# Nanobody replacements against UPF0235 protein DAMO_2978

Target, UPF0235 protein DAMO_2978: MILVRQEGAAASFRVRLQPKASREAIDGEVDGVLRLRVNAPPVEGQANDACLRLLAKTLDLPISRLGIVAGQQARVKTIRVTDASADLLRTALNNLLEHPHD

Starting nanobody, numbered sequentially along its chain: QVQLVESGGGLVQAGGSLRLSCAASGFSSGPLRMGWYRQAPGKQRELVAAITLLGYIKYADFVEGRFTISRGNAKNTVYLQMNSLSVEDTAVYYCATRLQRRDVIEKEYWGQGTQVTVSS

Predicted starting complex, target first:
């Protein structure tokens, strides 16, 4: 289960990002951390931008509602979603994880 | 299996109001995005309004503030309140849902449609 924290009007969760992947995907969960794969190299925010674009697409959100608030230079990053309920965000993330083989 | 059932359509005079409902079943959790589309005779199906699980809303330009989309408490039901209806709003209204997958391939599900007819 993805750990999601309510922080006022925003919610946050952690991702572990694998750059330079052959395809972009939500790759599962380990210990409350969402695993992501992106094509971009780990160069000067390119992987960070790809991470945010993938999350915006899969959560159906404007990218302006997403930001990295910790771990900009690390594989494990904290993602903040503005104007989001933690309960609803947790549900959206679990929905992605429940259909791995469709 | 996923099913979408629309209700609330009917005949209404211009300037009147209708409230459409769509109930989704067969999901283990609420759909990521639900929305309303419409198709008038001889025209292509077009977006009317959509709402995401996280509460973000989009309206087509032609709505011009007359319609309001909302989700029910259980998040498997979506409503469309339609006010100030005109004859141009006559169409079959379809509920649709989009389920996001972890491999970024989307699946779409559609209801049977409910007729809205606006008379002058």
């Amino acid at each position: 289960m993805i750990l999601v924290r309510q922080e006022g009007a925003a919610a946050s969760f952690r991702v572990r990002l694998q750059p330079k992947a052959s395809r972009e995907a939500i790759d599962g969960e380990v210990d409350g951390v969402l695993r992501l794969r992106v094509n971009a190299p780990p160069v000067e925010g390119q992987a960070n931008d790809a991470c945010l674009r993938l999350l915006a697409k899969t959560l159906d959100l404007p990218i302006s509602r997403l930001g990295i608030v910790a771990g900009q230079q690390a594989r494990v990053k904290t993602i903040r979603v503005t104007d989001a309920s933690a309960d609803l965000l947790r549900t959206a993330l679990n929905n992605l994880l429940e259909h791995p083989h469709d | 299996q996923v099913q979408l059932v629309e209700s609330g359509g009917g005949l209404v005079q211009a300037g009147g109001s209708l409230r459409l409902s769509c109930a989704a079943s067969g999901f283990s959790s609420g759909p990521l995005r639900m929305g309303w589309y419409r198709q008038a005779p001889g025209k292509q199906r077009e977006l009317v309004a959509a709402i995401t699980l996280l509460g973000y809303i989009k309206y087509a330009d032609f709505v011009e503030g007359r319609f309001t989309i909302s989700r029910g408490n259980a998040k498997n039901t979506v409503y469309l309140q339609m006010n100030s209806l005109s004859v141009e709003d006559t169409a079959v209204y379809y509920c649709a849902t989009r389920l996001q997958r972890r491999d970024v391939i989307e699946k779409e599900y559609w209801g049977q449609g409910t007729q809205v007819t606006v008379s002058s």

All structures and outcomes here are computed predictions, with no experimental confirmation.

## Trial 1: S28T

What is the expected effect of the binder replacement S28T on binding?

Result: Essentially none is expected. In CDR1, T28 trades serine's hydrogen bond to target E98 for bonds to H99 and D102, while binder S29 loses its hydrogen bonds. Gains and losses may cancel, and the starting design stays.

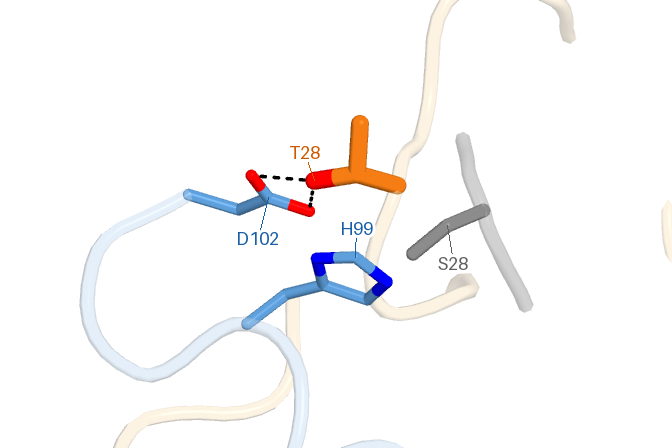
S28T near target H99 and D102 (blue), old side chain gray and new orange, with the old binder laid onto the new pose. Only one of the repeated predictions is pictured each time, with dashes for its possible hydrogen bonds; the text goes by what most predictions agree on, which may be fewer bonds.

## Trial 2: R33K/L53Y/Y56H

Does R33K/L53Y/Y56H bring stronger predicted binding than the starting design's?

Result: No, predicted binding weakens greatly. Originally, binder R33 forms a salt bridge with target D60, while binder L53 and Y56 rest against target T91/A92 and P62, respectively. The variant cannot be placed reliably, so the cause is unresolved.

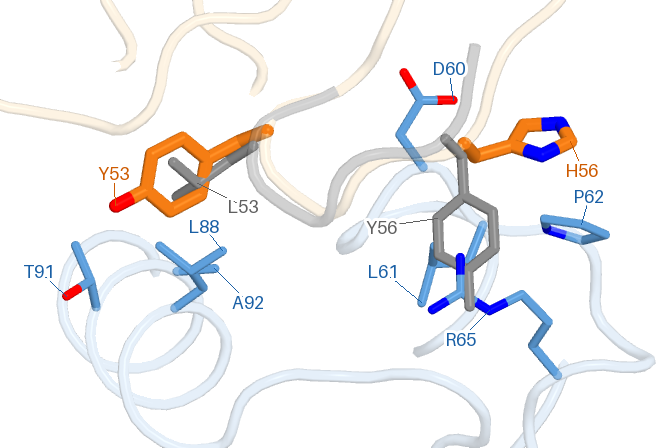
L53Y and Y56H near target P62, T91 and A92.

## Trial 3: S28T/R33L/R101K

Is S28T/R33L/R101K predicted to strengthen binding?

Result: No, modelled binding gets much weaker, and the binder's placement is uncertain. S28T is neutral alone, and binder R101 only grazes the target. Suspicion therefore falls on R33L, since leucine cannot form the salt bridge to target D60.

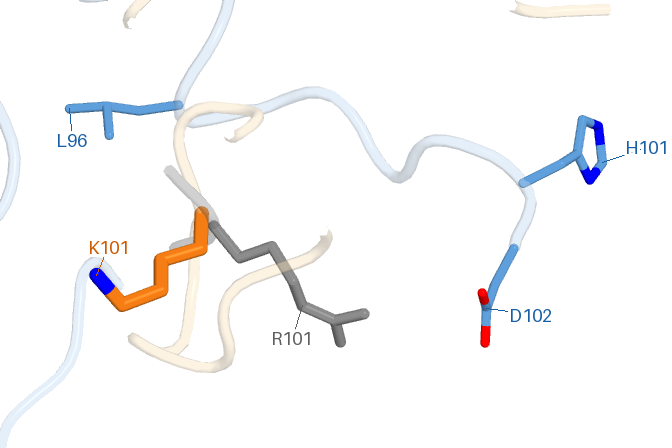
R101K near target L96, H101 and D102.

## Trial 4: L32V

Would one anticipate weaker predicted binding with L32V?

Result: No, comparable binding is predicted. Leucine in CDR1 lies against target L59 and D60, which the shorter valine hardly reaches. That packing seems to contribute little, and the starting design stays.

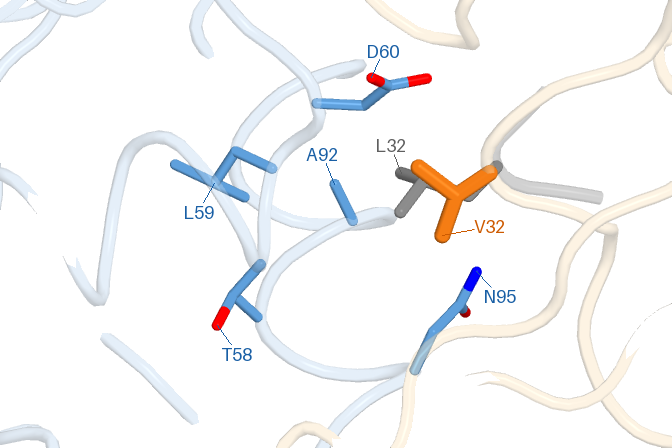
L32V near target T58, L59 and D60.

## Trial 5: S28R/Y56I/R101F

Could S28R/Y56I/R101F weaken the interaction?

Result: Unlikely; it is predicted to stay similar. Binder R28 loses the hydrogen bond to target E98, binder I56 touches target L61 as well as P62, and binder F101 reaches target P100. Added nonpolar contact may offset the lost bond. None is kept.

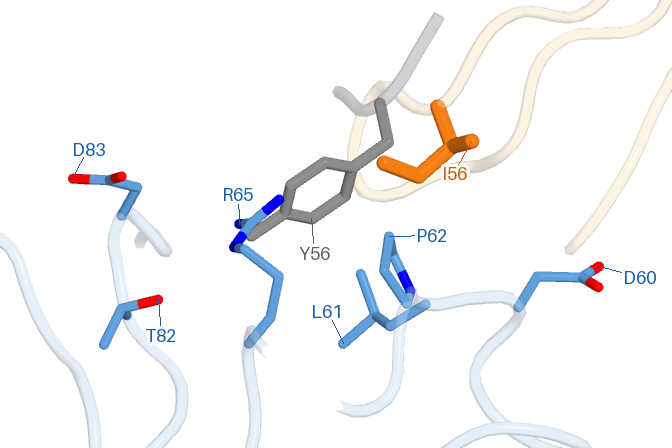
Y56I near target L61 and P62.

## Trial 6: G30R/T52N/I105S

Is the G30R/T52N/I105S variant expected to be a stronger binder or a weaker one?

Result: A stronger one, by prediction, and it becomes the best design so far. In CDR2, threonine merely touches target D60, whereas asparagine hydrogen-bonds to the backbone of target L59 and D60. Binder position 30 still only brushes target N95, and 105 makes no lasting contact. The new amide is thus the likeliest contributor, though it is not isolated here.

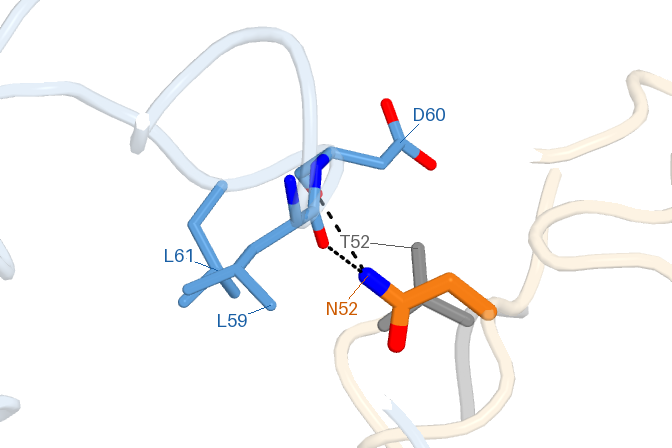
T52N near target L59, D60 and L61.

## Trial 7: S29L/R30D/N52T

How is S29L/R30D/N52T expected to affect binding?

Result: It is expected to diminish binding. Binder position 29 shifts its contact from target H99 to N95, and position 30 remains marginal. Restoring threonine removes the bonds to the backbone of target L59 and D60, a plausible but unproven cause.

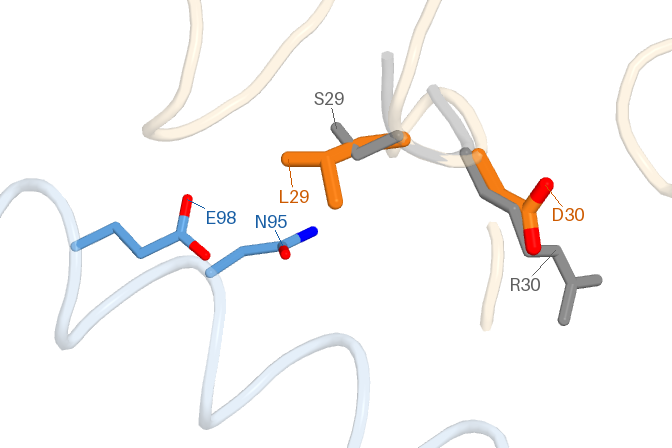
S29L and R30D near target N95 and E98, with the old binder laid onto the new pose.

## Trial 8: L32K

Does L32K bring stronger predicted binding than that of the best design so far?

Result: Yes, much stronger binding is predicted, and L32K is carried forward. Lysine gives up leucine's contact with target L59, stays against D60 and adds a hydrogen bond to the K57 backbone. Its long chain carries a donor that leucine and valine lack, and its positive charge may also suit the acidic D60.

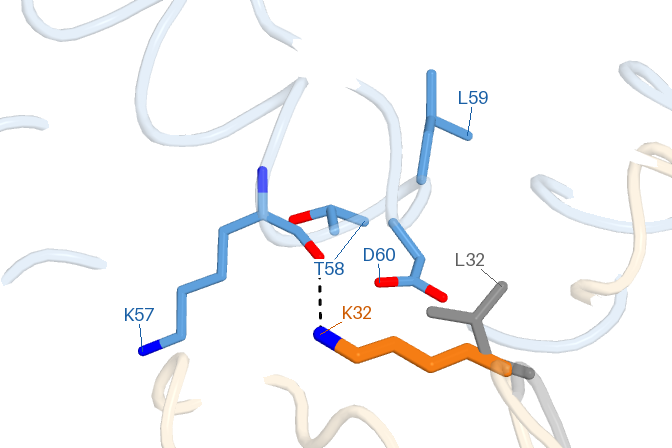
L32K near target K57, L59 and D60.

## Trial 9: S28T/S29K/G55R

Does S28T/S29K/G55R strengthen modelled binding?

Result: Yes, modelled binding strengthens, and all three replacements are kept. Binder positions 28 and 29 let go of target H99 and P100, and lysine settles against target E98. In CDR2, R55 reaches target L88, where glycine makes no stable contact. Charge complementarity and extra packing may both help, but their shares cannot be separated.

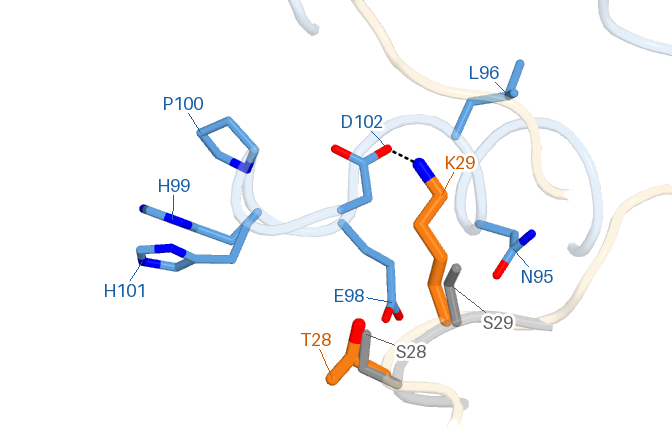
S29K and S28T near target E98, H99 and P100.

## Trial 10: K29S/N52W/R102V

Would K29S/N52W/R102V be expected to bind less well than the best design so far?

Result: Yes, much weaker binding is predicted, with no dependable bound structure. Before the change, binder N52 bonds to the backbone of target L59 and D60, and R102 in CDR3 to that of target I26, D27 and L97. Losing these polar side chains probably hurts, as may losing lysine's contact with target E98.

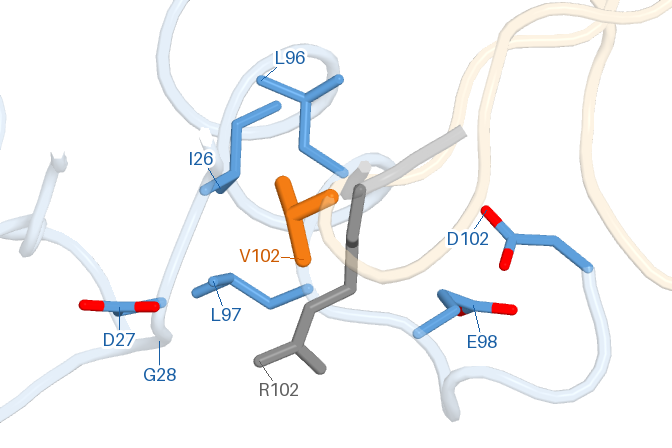
R102V near target I26, D27 and L97, with the variant laid onto the earlier design's pose.

## Trial 11: L53Y/L54V/K58N

Could L53Y/L54V/K58N weaken the interaction?

Result: Yes, it is predicted to weaken it greatly. In CDR2, the bulkier Y53 adds contact with target T91, the shorter V54 loses target A92, and position 58 stays unengaged. Binder K29 and K32 also lose packing against target E98 and D60. The two leucines may simply fit this nonpolar patch better.

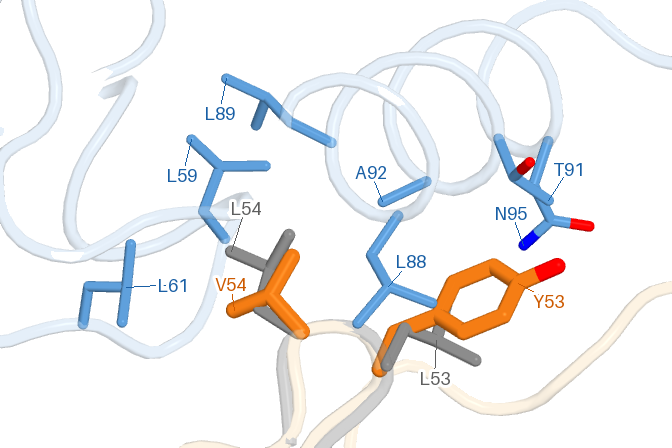
L54V and L53Y near target L61, L88, L89 and A92.

## Trial 12: L53Y/Q100D/D103Y

Which better describes the L53Y/Q100D/D103Y variant: a stronger predicted binder or a weaker one?

Result: A much weaker one, by prediction. The binder shifts, with its Y53 and Y103 hydrogen-bonding to target T58 and K57, respectively. Binder D100 loses glutamine's contacts with target T58 and L96, and binder R33 and N52 lose packing against target D60. The new bonds apparently fail to compensate.

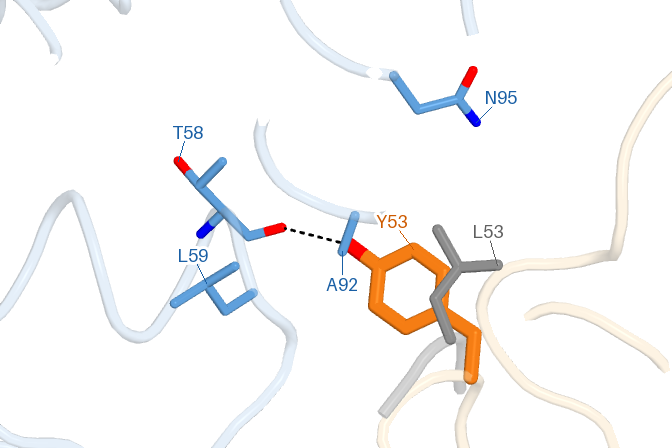
L53Y near target T58, A92 and N95.

## Trial 13: R30Q/V104L/E106W

What effect on binding is expected from R30Q/V104L/E106W?

Result: Binding is expected to diminish. Binder Q30 keeps the backbone bond to target N95. In CDR3, L104 gains contact with target I26 but loses the backbone bond to target K57, and W106 loses glutamate's contact with that lysine. Disengaging from K57 may explain the decline.

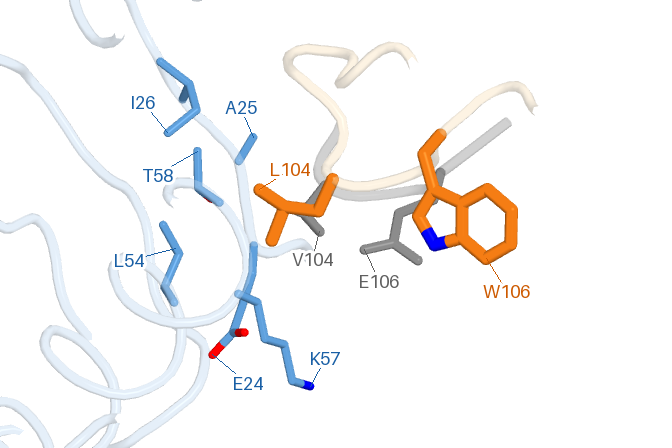
V104L and E106W near target I26, L54 and K57.

## Trial 14: K29R/N52F/R102S

Does K29R/N52F/R102S bring about stronger computed binding?

Result: No, computed binding weakens sharply. Binder R29 gains a salt bridge to target E98, but binder F52 cannot make asparagine's hydrogen bonds. Binder S102 retains only the backbone-to-backbone bond with target I26. These losses seem to outweigh the new charge pair.

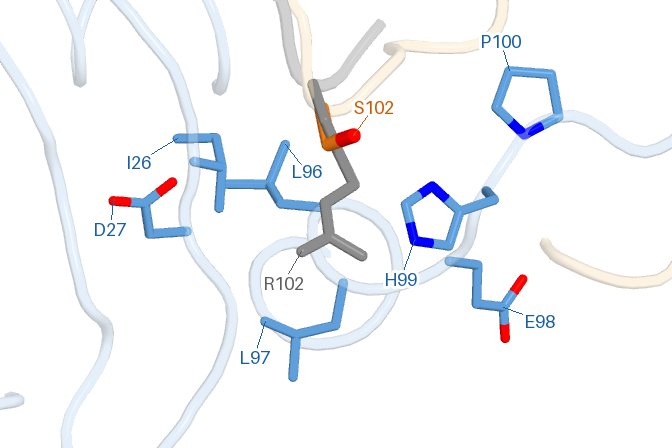
R102S near target I26, D27 and L97.

## Trial 15: K29F/R30D/R55G

Is K29F/R30D/R55G predicted to strengthen binding?

Result: No, predicted binding gets weaker. Binder F29 touches target H99 instead of E98, and binder G55 loses target L88, although binder D30 keeps its backbone bond to target N95. The lost packing, or less positive charge near E98, could be responsible.

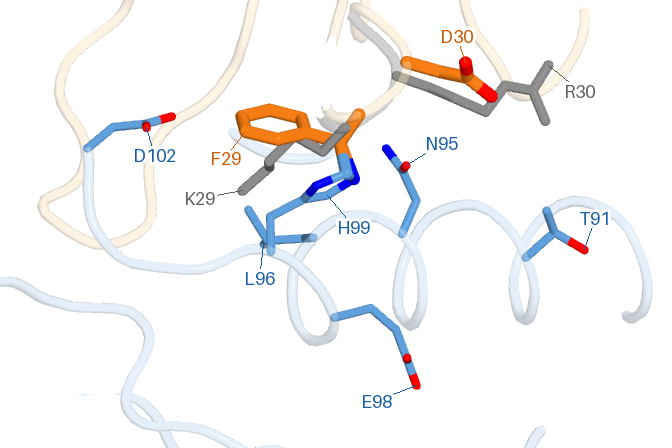
K29F and R30D near target N95, E98 and H99.

## Trial 16: T28S/K29F/R30P

Would one anticipate poorer modelled binding from T28S/K29F/R30P?

Result: Yes, weaker binding is predicted. Binder S28 and F29 engage target H99 in place of E98. Binder position 30 loses its backbone bond to target N95, perhaps because proline lacks an amide hydrogen and constrains the loop. No single replacement can be blamed.

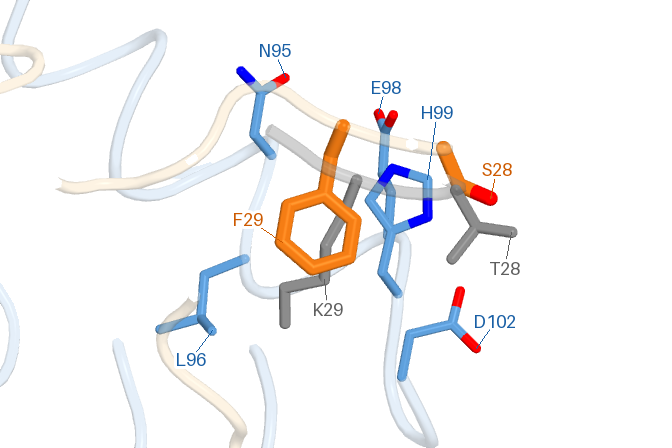
K29F and T28S near target E98, H99 and D102.

## Trial 17: R30L

Could R30L weaken the interaction?

Result: Unlikely; it is expected to stay similar. Leucine preserves the bond to target N95 and adds packing there. That bond uses the binder's backbone, which may explain why the arginine side chain is dispensable. Binder R30 stays.

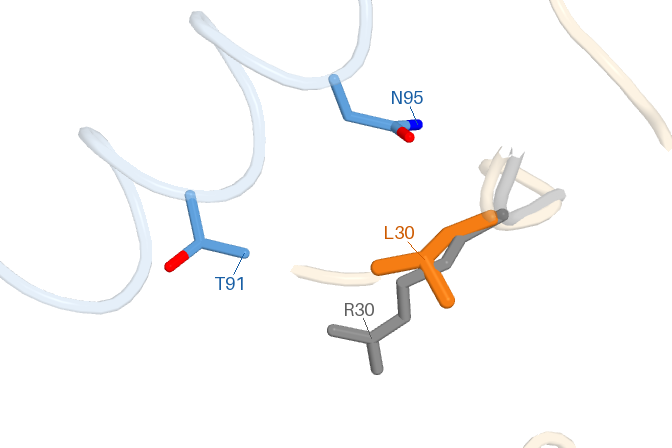
R30L near target T91 and N95.

## Trial 18: N52L

Is the N52L variant modelled as a stronger binder than the best design so far, or a weaker one?

Result: It is modelled as much weaker. Leucine is similar in size and still touches target D60, but cannot hydrogen-bond to the backbone there or at L59. Binder R33, L53 and L54 also lose contacts, while binder Y56 gains a bond to target R65. This single replacement suggests that asparagine's polar amide is what matters.

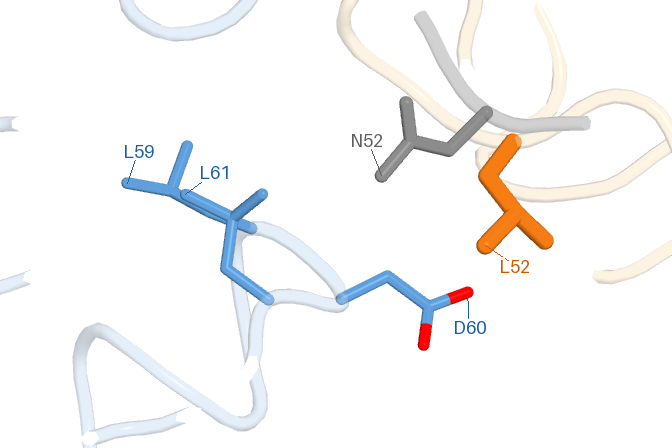
N52L near target L59, D60 and L61.

## Trial 19: V104H

What is the expected effect of V104H on binding?

Result: It is expected to diminish binding greatly. In CDR3, valine nestles against target E24, A25 and L54, and its backbone bonds to target K57. Histidine holds none of these contacts, and binder R102 loses a bond to target I26. The larger, more polar ring probably fits poorly.

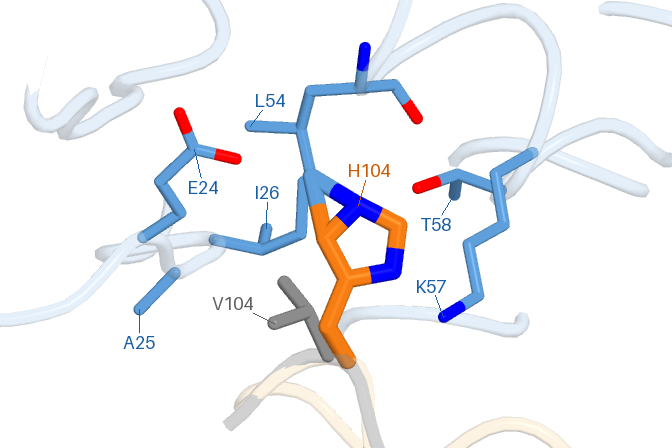
V104H near target E24, A25, L54 and K57.

## The overall best design

The best design comes from trial 9 and carries S28T/S29K/G30R/L32K/T52N/G55R/I105S. Its interface is confidently modelled, and it is predicted to bind far better than the starting nanobody.

Sequence: QVQLVESGGGLVQAGGSLRLSCAASGFTKRPKRMGWYRQAPGKQRELVAAINLLRYIKYADFVEGRFTISRGNAKNTVYLQMNSLSVEDTAVYYCATRLQRRDVSEKEYWGQGTQVTVSS

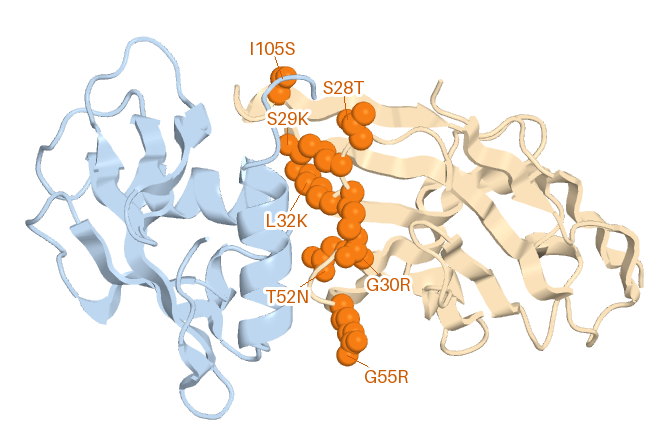
The whole final complex, target pale blue and binder pale orange, with side chains that differ from the start as orange spheres.

## What this target wants from a binder

The predictions favor hydrogen bonds to the target backbone from K57 to D60, supplied by lysine at binder position 32 and asparagine at 52. They also favor compact, nonpolar valine over histidine at 104. Single replacements support all three choices.

Combined replacements give less certain support to binder R33 for its salt bridge to target D60, binder R102 for its bonds to the target backbone, and binder L53 and L54 against the helix bearing target L88 and A92. Binder K29, R55, Q100 and E106 may add useful contacts, while positions 28 and 30 tolerate some change.

The predictions argue against nonpolar side chains at binder position 52 and added bulk at 104. More tentatively, they disfavor tyrosine at 53 and giving up arginine at 33 or 102.